Design review of a minibinder against a Streptococcus tyrosine-type recombinase/integrase

The target is a tyrosine-type recombinase/integrase from Streptococcus, possibly a single domain of it.

Target sequence: MLTYHQSTTVNDDPFIHPEYLNFVKISSKKPLHKSRVAIHLIAVTGLRFSEAMGVDLTDIDRDNKLIHITKTYKVYGKSKGYAPTKNPSSLRDVPISQETIKLLDEYIATFRPVQRIIEGLSNTAANKALKRLVGRDVHVHSLRYIVK

Starting binder sequence: MYRVTLYAKTKDGKEVPVRLEFNPFFILSETVSDLRTSVRRLLRGKGVSEEEVERAVEEIERVLRELKRRLRQ

Here is the predicted structure of the unmutated complex.
Amino acid sequence: MLTYHQSTTVNDDPFIHPEYLNFVKISSKKPLHKSRVAIHLIAVTGLRFSEAMGVDLTDIDRDNKLIHITKTYKVYGKSKGYAPTKNPSSLRDVPISQETIKLLDEYIATFRPVQRIIEGLSNTAANKALKRLVGRDVHVHSLRYIVK
Amino acid sequence: MYRVTLYAKTKDGKEVPVRLEFNPFFILSETVSDLRTSVRRLLRGKGVSEEEVERAVEEIERVLRELKRRLRQ
Repeated sequence: MLTYHQSTTVNDDPFIHPEYLNFVKISSKKPLHKSRVAIHLIAVTGLRFSEAMGVDLTDIDRDNKLIHITKTYKVYGKSKGYAPTKNPSSLRDVPISQETIKLLDEYIATFRPVQRIIEGLSNTAANKALKRLVGRDVHVHSLRYIVK
Repeated sequence: MYRVTLYAKTKDGKEVPVRLEFNPFFILSETVSDLRTSVRRLLRGKGVSEEEVERAVEEIERVLRELKRRLRQ
């Protein structure tokens, strides 16, 4: 049995489709920064920030061009650290392009992470980087939602 | 975001959900064939029969083509 649905959420300041296309192109240029790689990854996958922070080296499935989403990583607060997804429907596979794989591989070769591919990045730092690249007041959460 | 849930039957006869979530921009910028290959590998890895694998691939292709048409309008 095959099921399909479209997830839509009203956001204070959503991305418009042409703006999103431009951002994806700009964010994929050779960044040597955790924040650029993080916001690019979130943009092309729609991951929540904590899901993106929880992606390990072993979660990247290059043969199938997928990222396996099994957990989150909270970067701040009382519950800092890995947390499993509590909802079984949050366990999923997210397709990625070969171009995104190349960007991730270049980042990994440069920063040589041990487990989580992106370590030491705060939500605040990611939002600052996003606002700088887009040129307006937006949040990383907005990358999950695009309007036509 | 778009989510597709496929139900794969194991050799024991249990249905196990396989969940894919993707950015619609991925559909517009990537070939459907790459996604079909990924789905085949995932379902085969879960012990789904070849007949059910091909049926699921055909169904996901129809969903993706309809989605692509809607995004172009």

All structures here are predicted, and the binding outcomes are computed from them rather than measured.

The first trial makes four binder mutations: V to N at position 4, N to Y at 23, L to I at 35 and E to R at 59. V4 grazes target Y4, N23 touches target V44 and hydrogen-bonds to the A43 backbone, L35 rests on target P95, and E59 meets target L2. The variant is a poorer predicted binder than the start. It cannot be placed reliably, so no one mutation can be blamed.

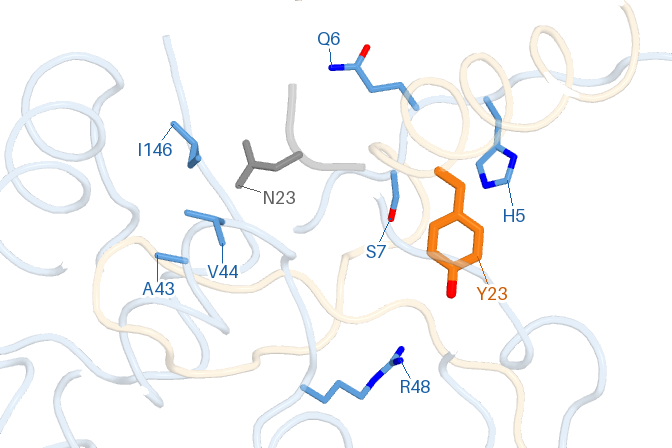
N to Y at 23, overlaid on the earlier pose near target A43 and V44, with the old side chain gray, the new one orange and target residues blue. Each close-up shows one of several predicted models, with close polar atoms joined by dashes; the text counts only contacts that most of the models share.

Trial 2 changes E to Q at position 21 and D to S at 34. E21 forms a salt bridge with target R92 and pairs backbones with target D93, while D34 only brushes target K65. The pair is predicted to improve binding and becomes the current lead. Q21 keeps the pairing and hydrogen-bonds to target R92 and the T45 and G46 backbones; S34 makes no lasting contact. An amide can both donate and accept hydrogen bonds, which may outweigh the lost charge, though the mutation is not tested alone.

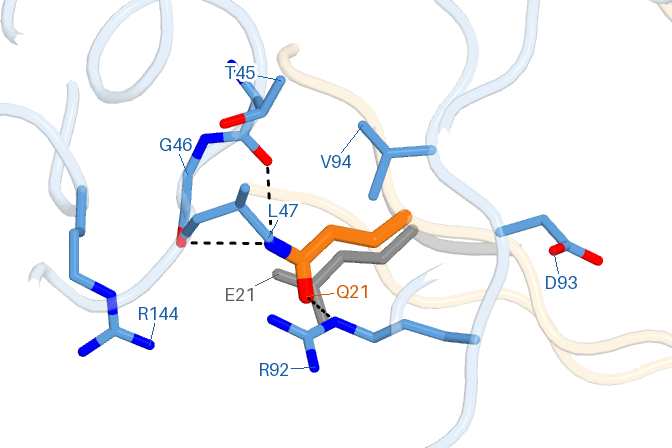
E to Q at 21, with target T45, G46, R92 and D93.

Trial 3 combines R to D at position 3, N to V at 23, F to H at 26 and E to M at 59. R3 pairs backbones with target H5, near the positive R48, R92 and R144. N23 now hydrogen-bonds to target Y20, F26 covers target P95, I96 and S97, and E59 skims target L2. This set is computed to be unfavorable, and its placement is uncertain. Any benefit from reversing the charge at 3 cannot be separated from the other changes.

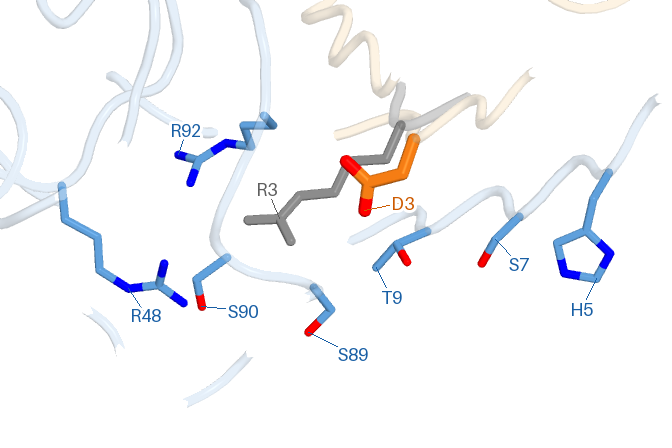
R to D at 3, with target H5, R48 and R92.

In trial 4, F goes to Q at both positions 22 and 25. F22 lies against target P95, and F25 against target H17, Y20 and I146. The result is expected to be a much weaker binder. No dependable complex emerges, but removing two rings at once plausibly costs too much nonpolar contact.

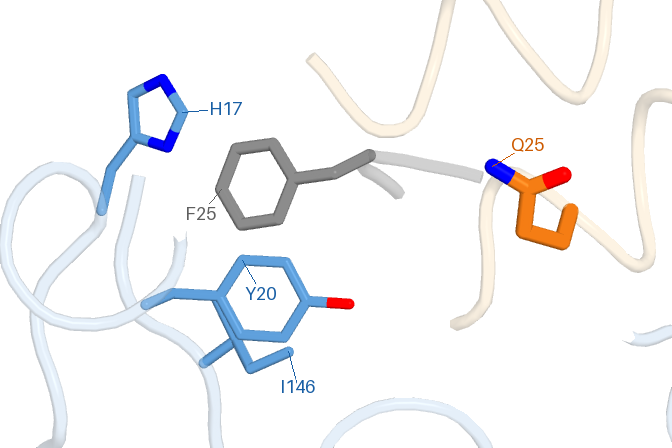
F to Q at 25, overlaid on the earlier pose with target H17, Y20 and I146.

Trial 5 is T to D at position 31, a second-helix site with no consistent target contact. By the model, this variant is more likely to bind, and it becomes the current lead. D31 has no consistent contact either, although binder S38 gains one with target N64. The contacts do little to explain the gain.

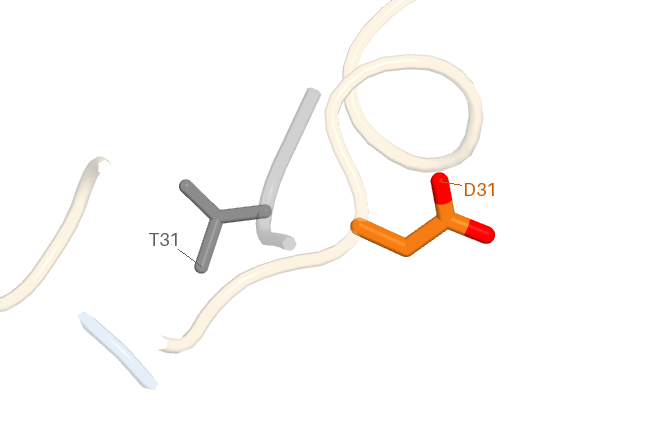
T to D at 31, with the old binder overlaid on the new pose and no target residue near enough to draw.

Trial 6 tests Y to W at position 2, where the tyrosine lightly touches target S7 and T8. The mutation is predicted to impair binding. W2 settles against target T8; binder F26 and L35 gain contacts, while E59 loses target L2. The larger ring may shift the fit, but no clear cause appears.

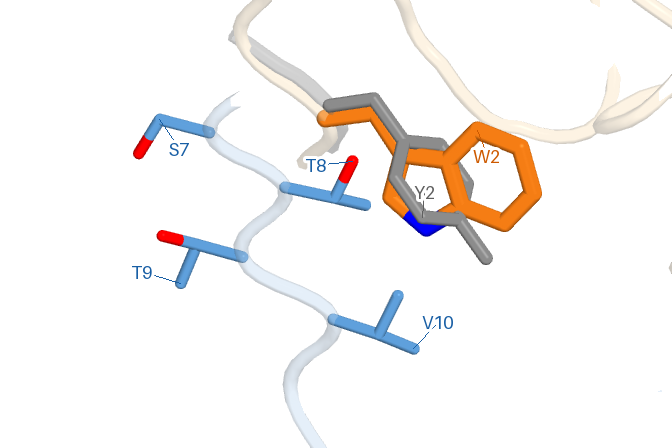
Y to W at 2, with target S7 and T8.

Trial 7 changes L to D at position 71, in the last helix, where the leucine just reaches target K148. This is a far poorer predicted binder, even though D71 gains a salt bridge and a backbone hydrogen bond with that lysine. A charge pair at the target's chain end may be worth little, and aspartate supports a helix less well than leucine.

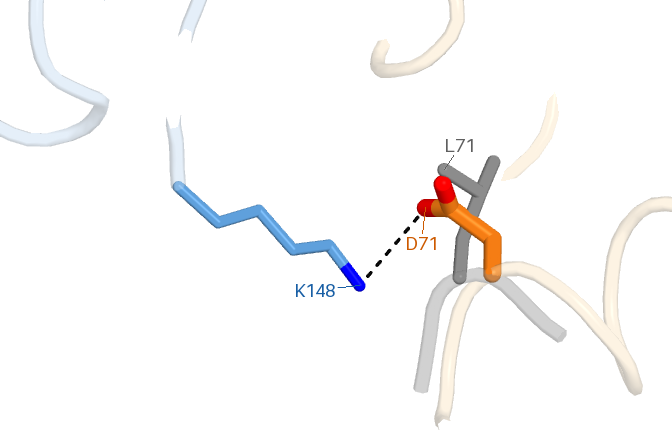
L to D at 71, with target K148.

Trial 8 pairs Q to N at position 21 with Q to K at 73. Q21 hydrogen-bonds to target R92 and the T45 backbone, and Q73 grazes target K148. The combination is computed to be strongly unfavorable. N21 still pairs with target D93 and touches R92 but loses both of those hydrogen bonds, while K73 remains marginal. Asparagine, one carbon shorter, probably cannot reach.

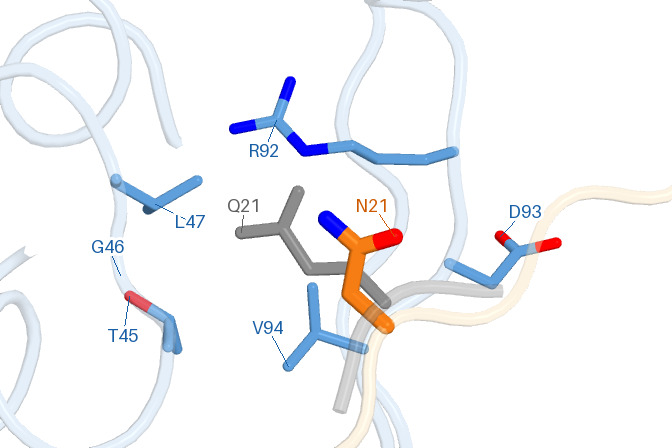
Q to N at 21, with target T45, G46, R92 and D93.

Trial 9 makes T to V at position 5 and S to V at 38. T5 brushes target Y4 and H5, and S38 touches target N64 and hydrogen-bonds to its backbone. The variant is expected to be a stronger binder and takes over as the current lead. V5 pairs backbones with target T3, V38 contacts target N64 and L66, and binder L35 gains target P95. Valine suits a strand at 5 and offers a nonpolar partner at 38, so either could contribute.

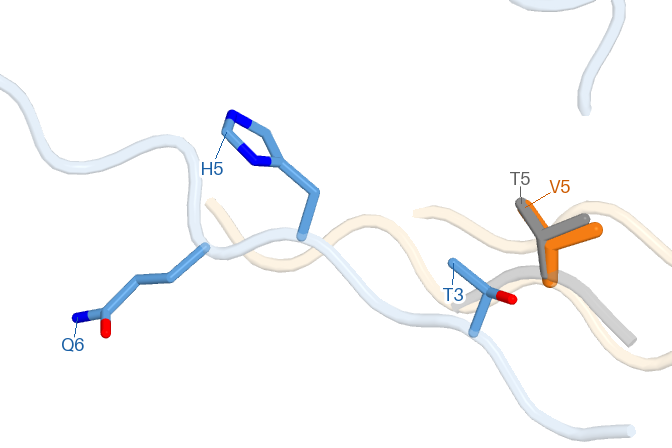
T to V at 5, with target T3, H5 and Q6.

Trial 10 combines Q to N at position 21 with E to Y at 59. Q21 bonds to target T45, G46, R92 and D93, and E59 leans on target L2. The model finds this variant much less likely to bind and gives it no reliable placement. A second loss with N21 supports the argument about reach, although Y59 may share the blame.

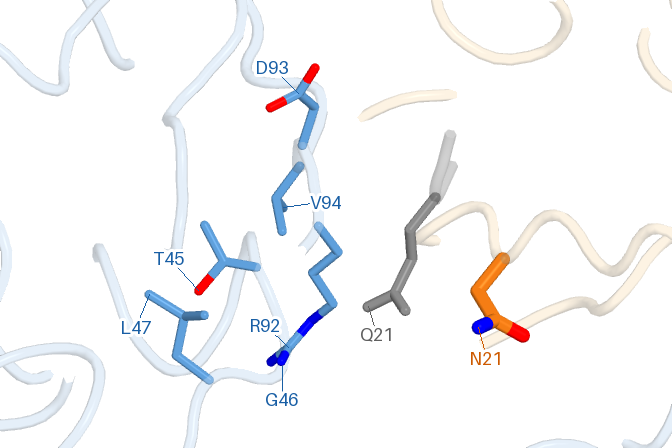
Q to N at 21, with target T45, G46, L47 and R92.

Trial 11 tries Y to W at position 2 on the current lead, whose tyrosine rests against target Q6. The mutation is predicted to impair binding severely. W2 touches the same residue, so the contacts leave the drop unexplained.

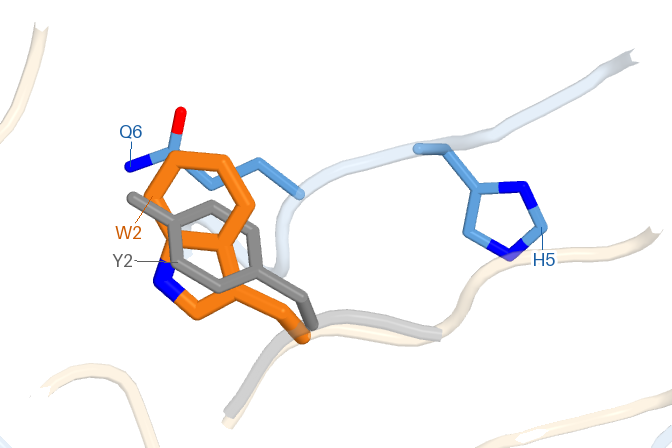
Y to W at 2, with target H5 and Q6.

Trial 12 makes Y to W at position 2, L to F at 20, N to S at 23 and F to E at 25. Y2 meets target Q6 and L20 meets target D93. N23 hydrogen-bonds to target Y20 and the A43 and V44 backbones, and F25 contacts target H17, Y20 and I146. Together these are computed to be favorable, and all four pass into the current lead.

W2 stays on target Q6, F20 spans target D93 and P95, and S23 keeps the bond to the target V44 backbone. E25 touches target Y20 and V44, with a backbone hydrogen bond to Y20 and another bond to target S97; binder P24 also gains target Y20. Since W2 alone was unfavorable, the gain probably comes from among the other three, perhaps through wider coverage of P95 and the new polar link.

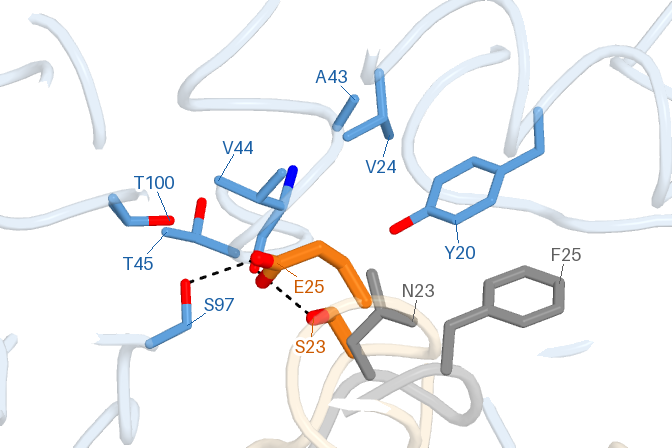
F to E at 25 and N to S at 23, with target Y20, V44 and S97.

Trial 13 changes V to M at position 4, R to N at 19, D to E at 31 and L to Y at 71. V4 touches target Y4, R19 lies along target R92 and pairs with D93, and L71 skims target H17. D31 now forms a salt bridge with target K65 and contacts S97 and Q98. The variant is a much poorer predicted binder. M4, N19 and E31 preserve their predecessors' contacts, but Y71 holds none and binder R70 loses target Y4. These small differences identify no single cause.

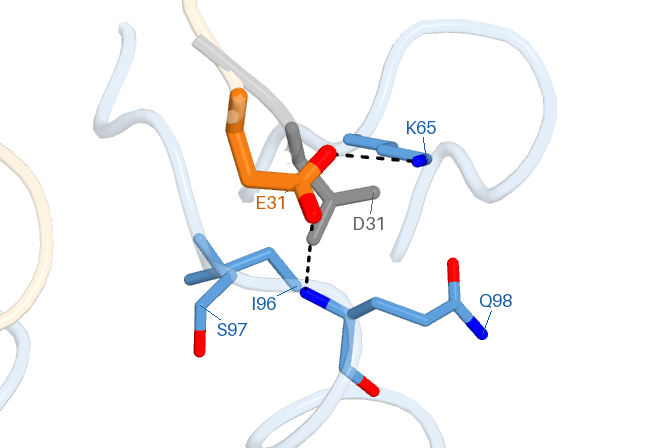
D to E at 31, with target K65, S97 and Q98.

Trial 14 is E to F at position 15, which has no regular target partner. Predicted binding is essentially unchanged, and the current lead stays. F15 finds no partner either, consistent with a site outside the interface.

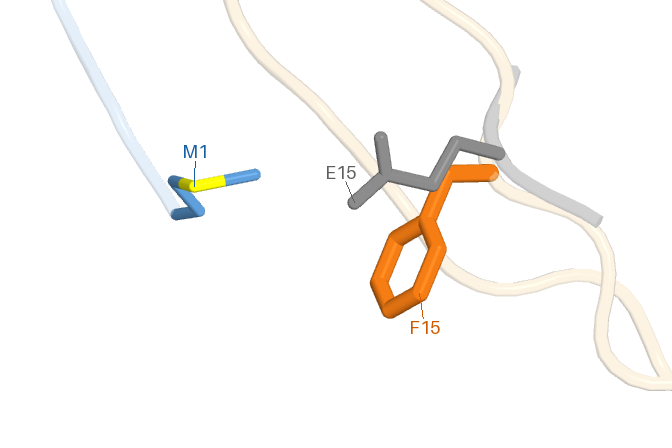
E to F at 15, with target M1.

Trial 15 makes Y to L at position 7, S to H at 23, E to I at 25 and F to Y at 26. Y7 pairs with target M1, S23 bonds to the target V44 backbone, E25 bonds to target Y20 and S97, and F26 covers target P95 and I96. The model rates binding as far less likely. L7 and Y26 keep the old contacts, and H23 reaches many target residues, including A43, L143 and R144. However, I25 lacks the hydrogen bonds of E25, and binder D31 loses its salt bridge to target K65. A bulky residue at 23 may displace its neighbors.

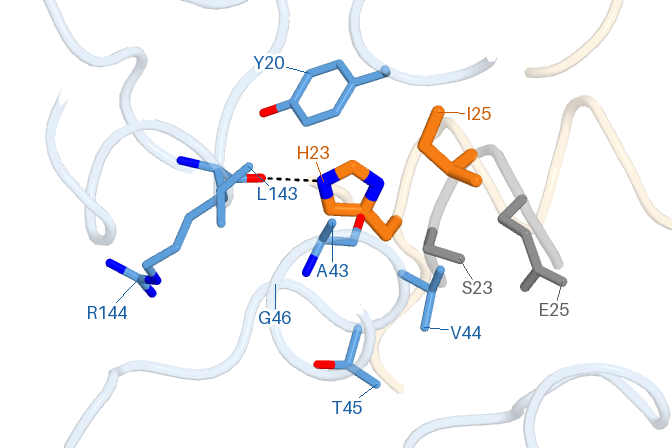
S to H at 23 and E to I at 25, with target Y20, A43, V44, L143 and R144.

Trial 16 changes W to F at position 2 and Y to E at 7. W2 contacts target Q6, while Y7 rests on target M1 and pairs with its backbone. This variant is expected to be a weaker binder. The pose shifts, and F2 keeps target Q6 but E7 lets go of the target. Loosening that end of the strand pairing is a plausible cause.

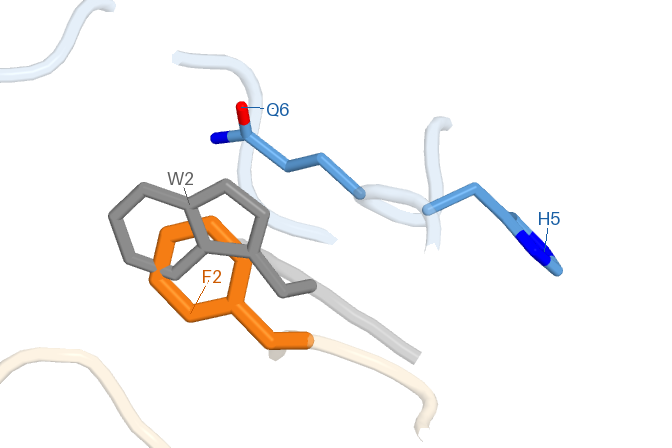
W to F at 2, with target H5 and Q6 and the old binder overlaid on the new pose.

Trial 17 combines E to M at position 66 with L to Y at 71. The old residues make glancing contact with target Y4 and H17, respectively. The pair is computed to be highly unfavorable. Both new side chains meet those partners more fully, while binder M1 trades target R144 for T45. The contacts offer no clear reason for so large a loss.

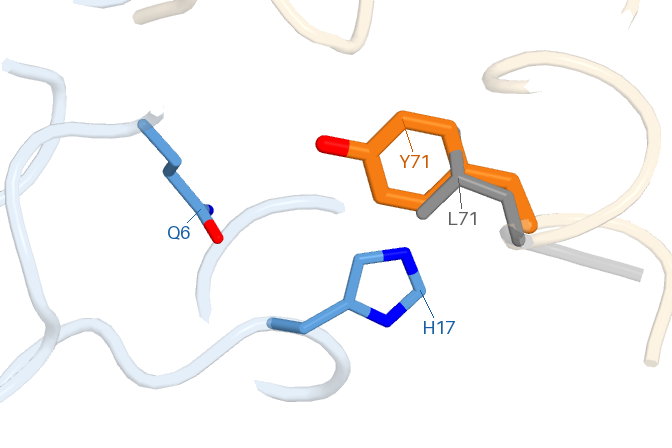
L to Y at 71, with target Q6 and H17 and the old binder overlaid on the new pose.

Trial 18 is R to M at position 19, where the arginine lies along target R92 and pairs backbones with D93. The mutation is predicted to weaken binding sharply. M19 keeps both contacts and adds target S89, so the loss is not explained by missing contacts. Arginine may matter to the binder's own structure.

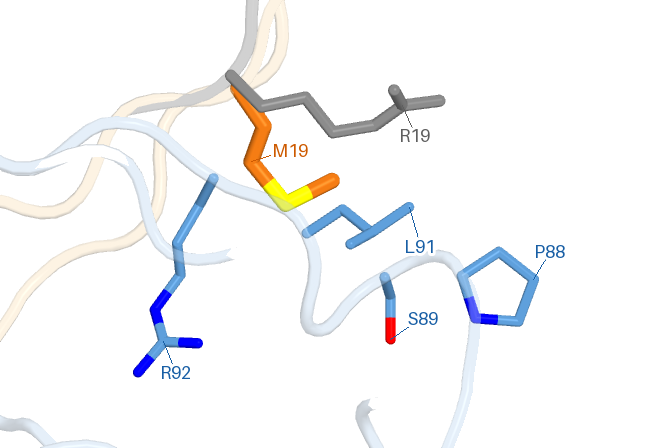
R to M at 19, with target P88, S89 and R92.

The best design overall comes from trial 12 and retains the mutations of trials 2, 5 and 9. It is a far better predicted binder than the start, with a confidently modelled interface.

Final binder sequence: MWRVVLYAKTKDGKEVPVRFQFSPEFILSEDVSSLRTVVRRLLRGKGVSEEEVERAVEEIERVLRELKRRLRQ

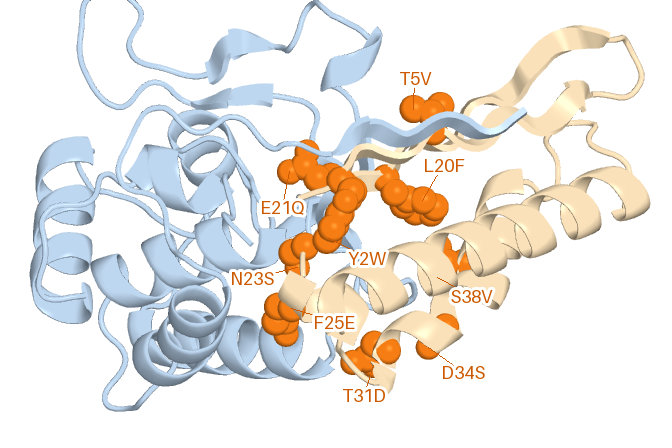
The final complex, with the target pale blue, the binder pale orange and side chains that differ from the start as orange spheres.

The predictions favor a binder that pairs with two target strands. Binder positions 1, 3, 5 and 7 bond to the backbones of target S7, H5, T3 and M1, with valine suiting 5 and tyrosine retained at 7. Positions 19 and 21 pair with target D93. Arginine is preferred at 19, despite the neighboring target R92, and glutamine at 21, where it reaches target T45, G46 and R92.

Around target P95, the favored side chains are nonpolar: binder F20, F22, F26 and L35, with V38 nearby on target L66. The best design also has a small polar residue at 23 against target V44, glutamate at 25 bonding to target S97, and aspartate at 31 beside target K65. Most of these arrived in groups or were never changed alone, so their individual value is uncertain.

The predictions argue against shortening Q21, replacing R19 or L71, and adding tryptophan at 2 by itself. With less certainty, they disfavor bulky residues at 23 and removing the rings at 22 and 25 together. Extra contacts or a new salt bridge do not by themselves signal better predicted binding to this target.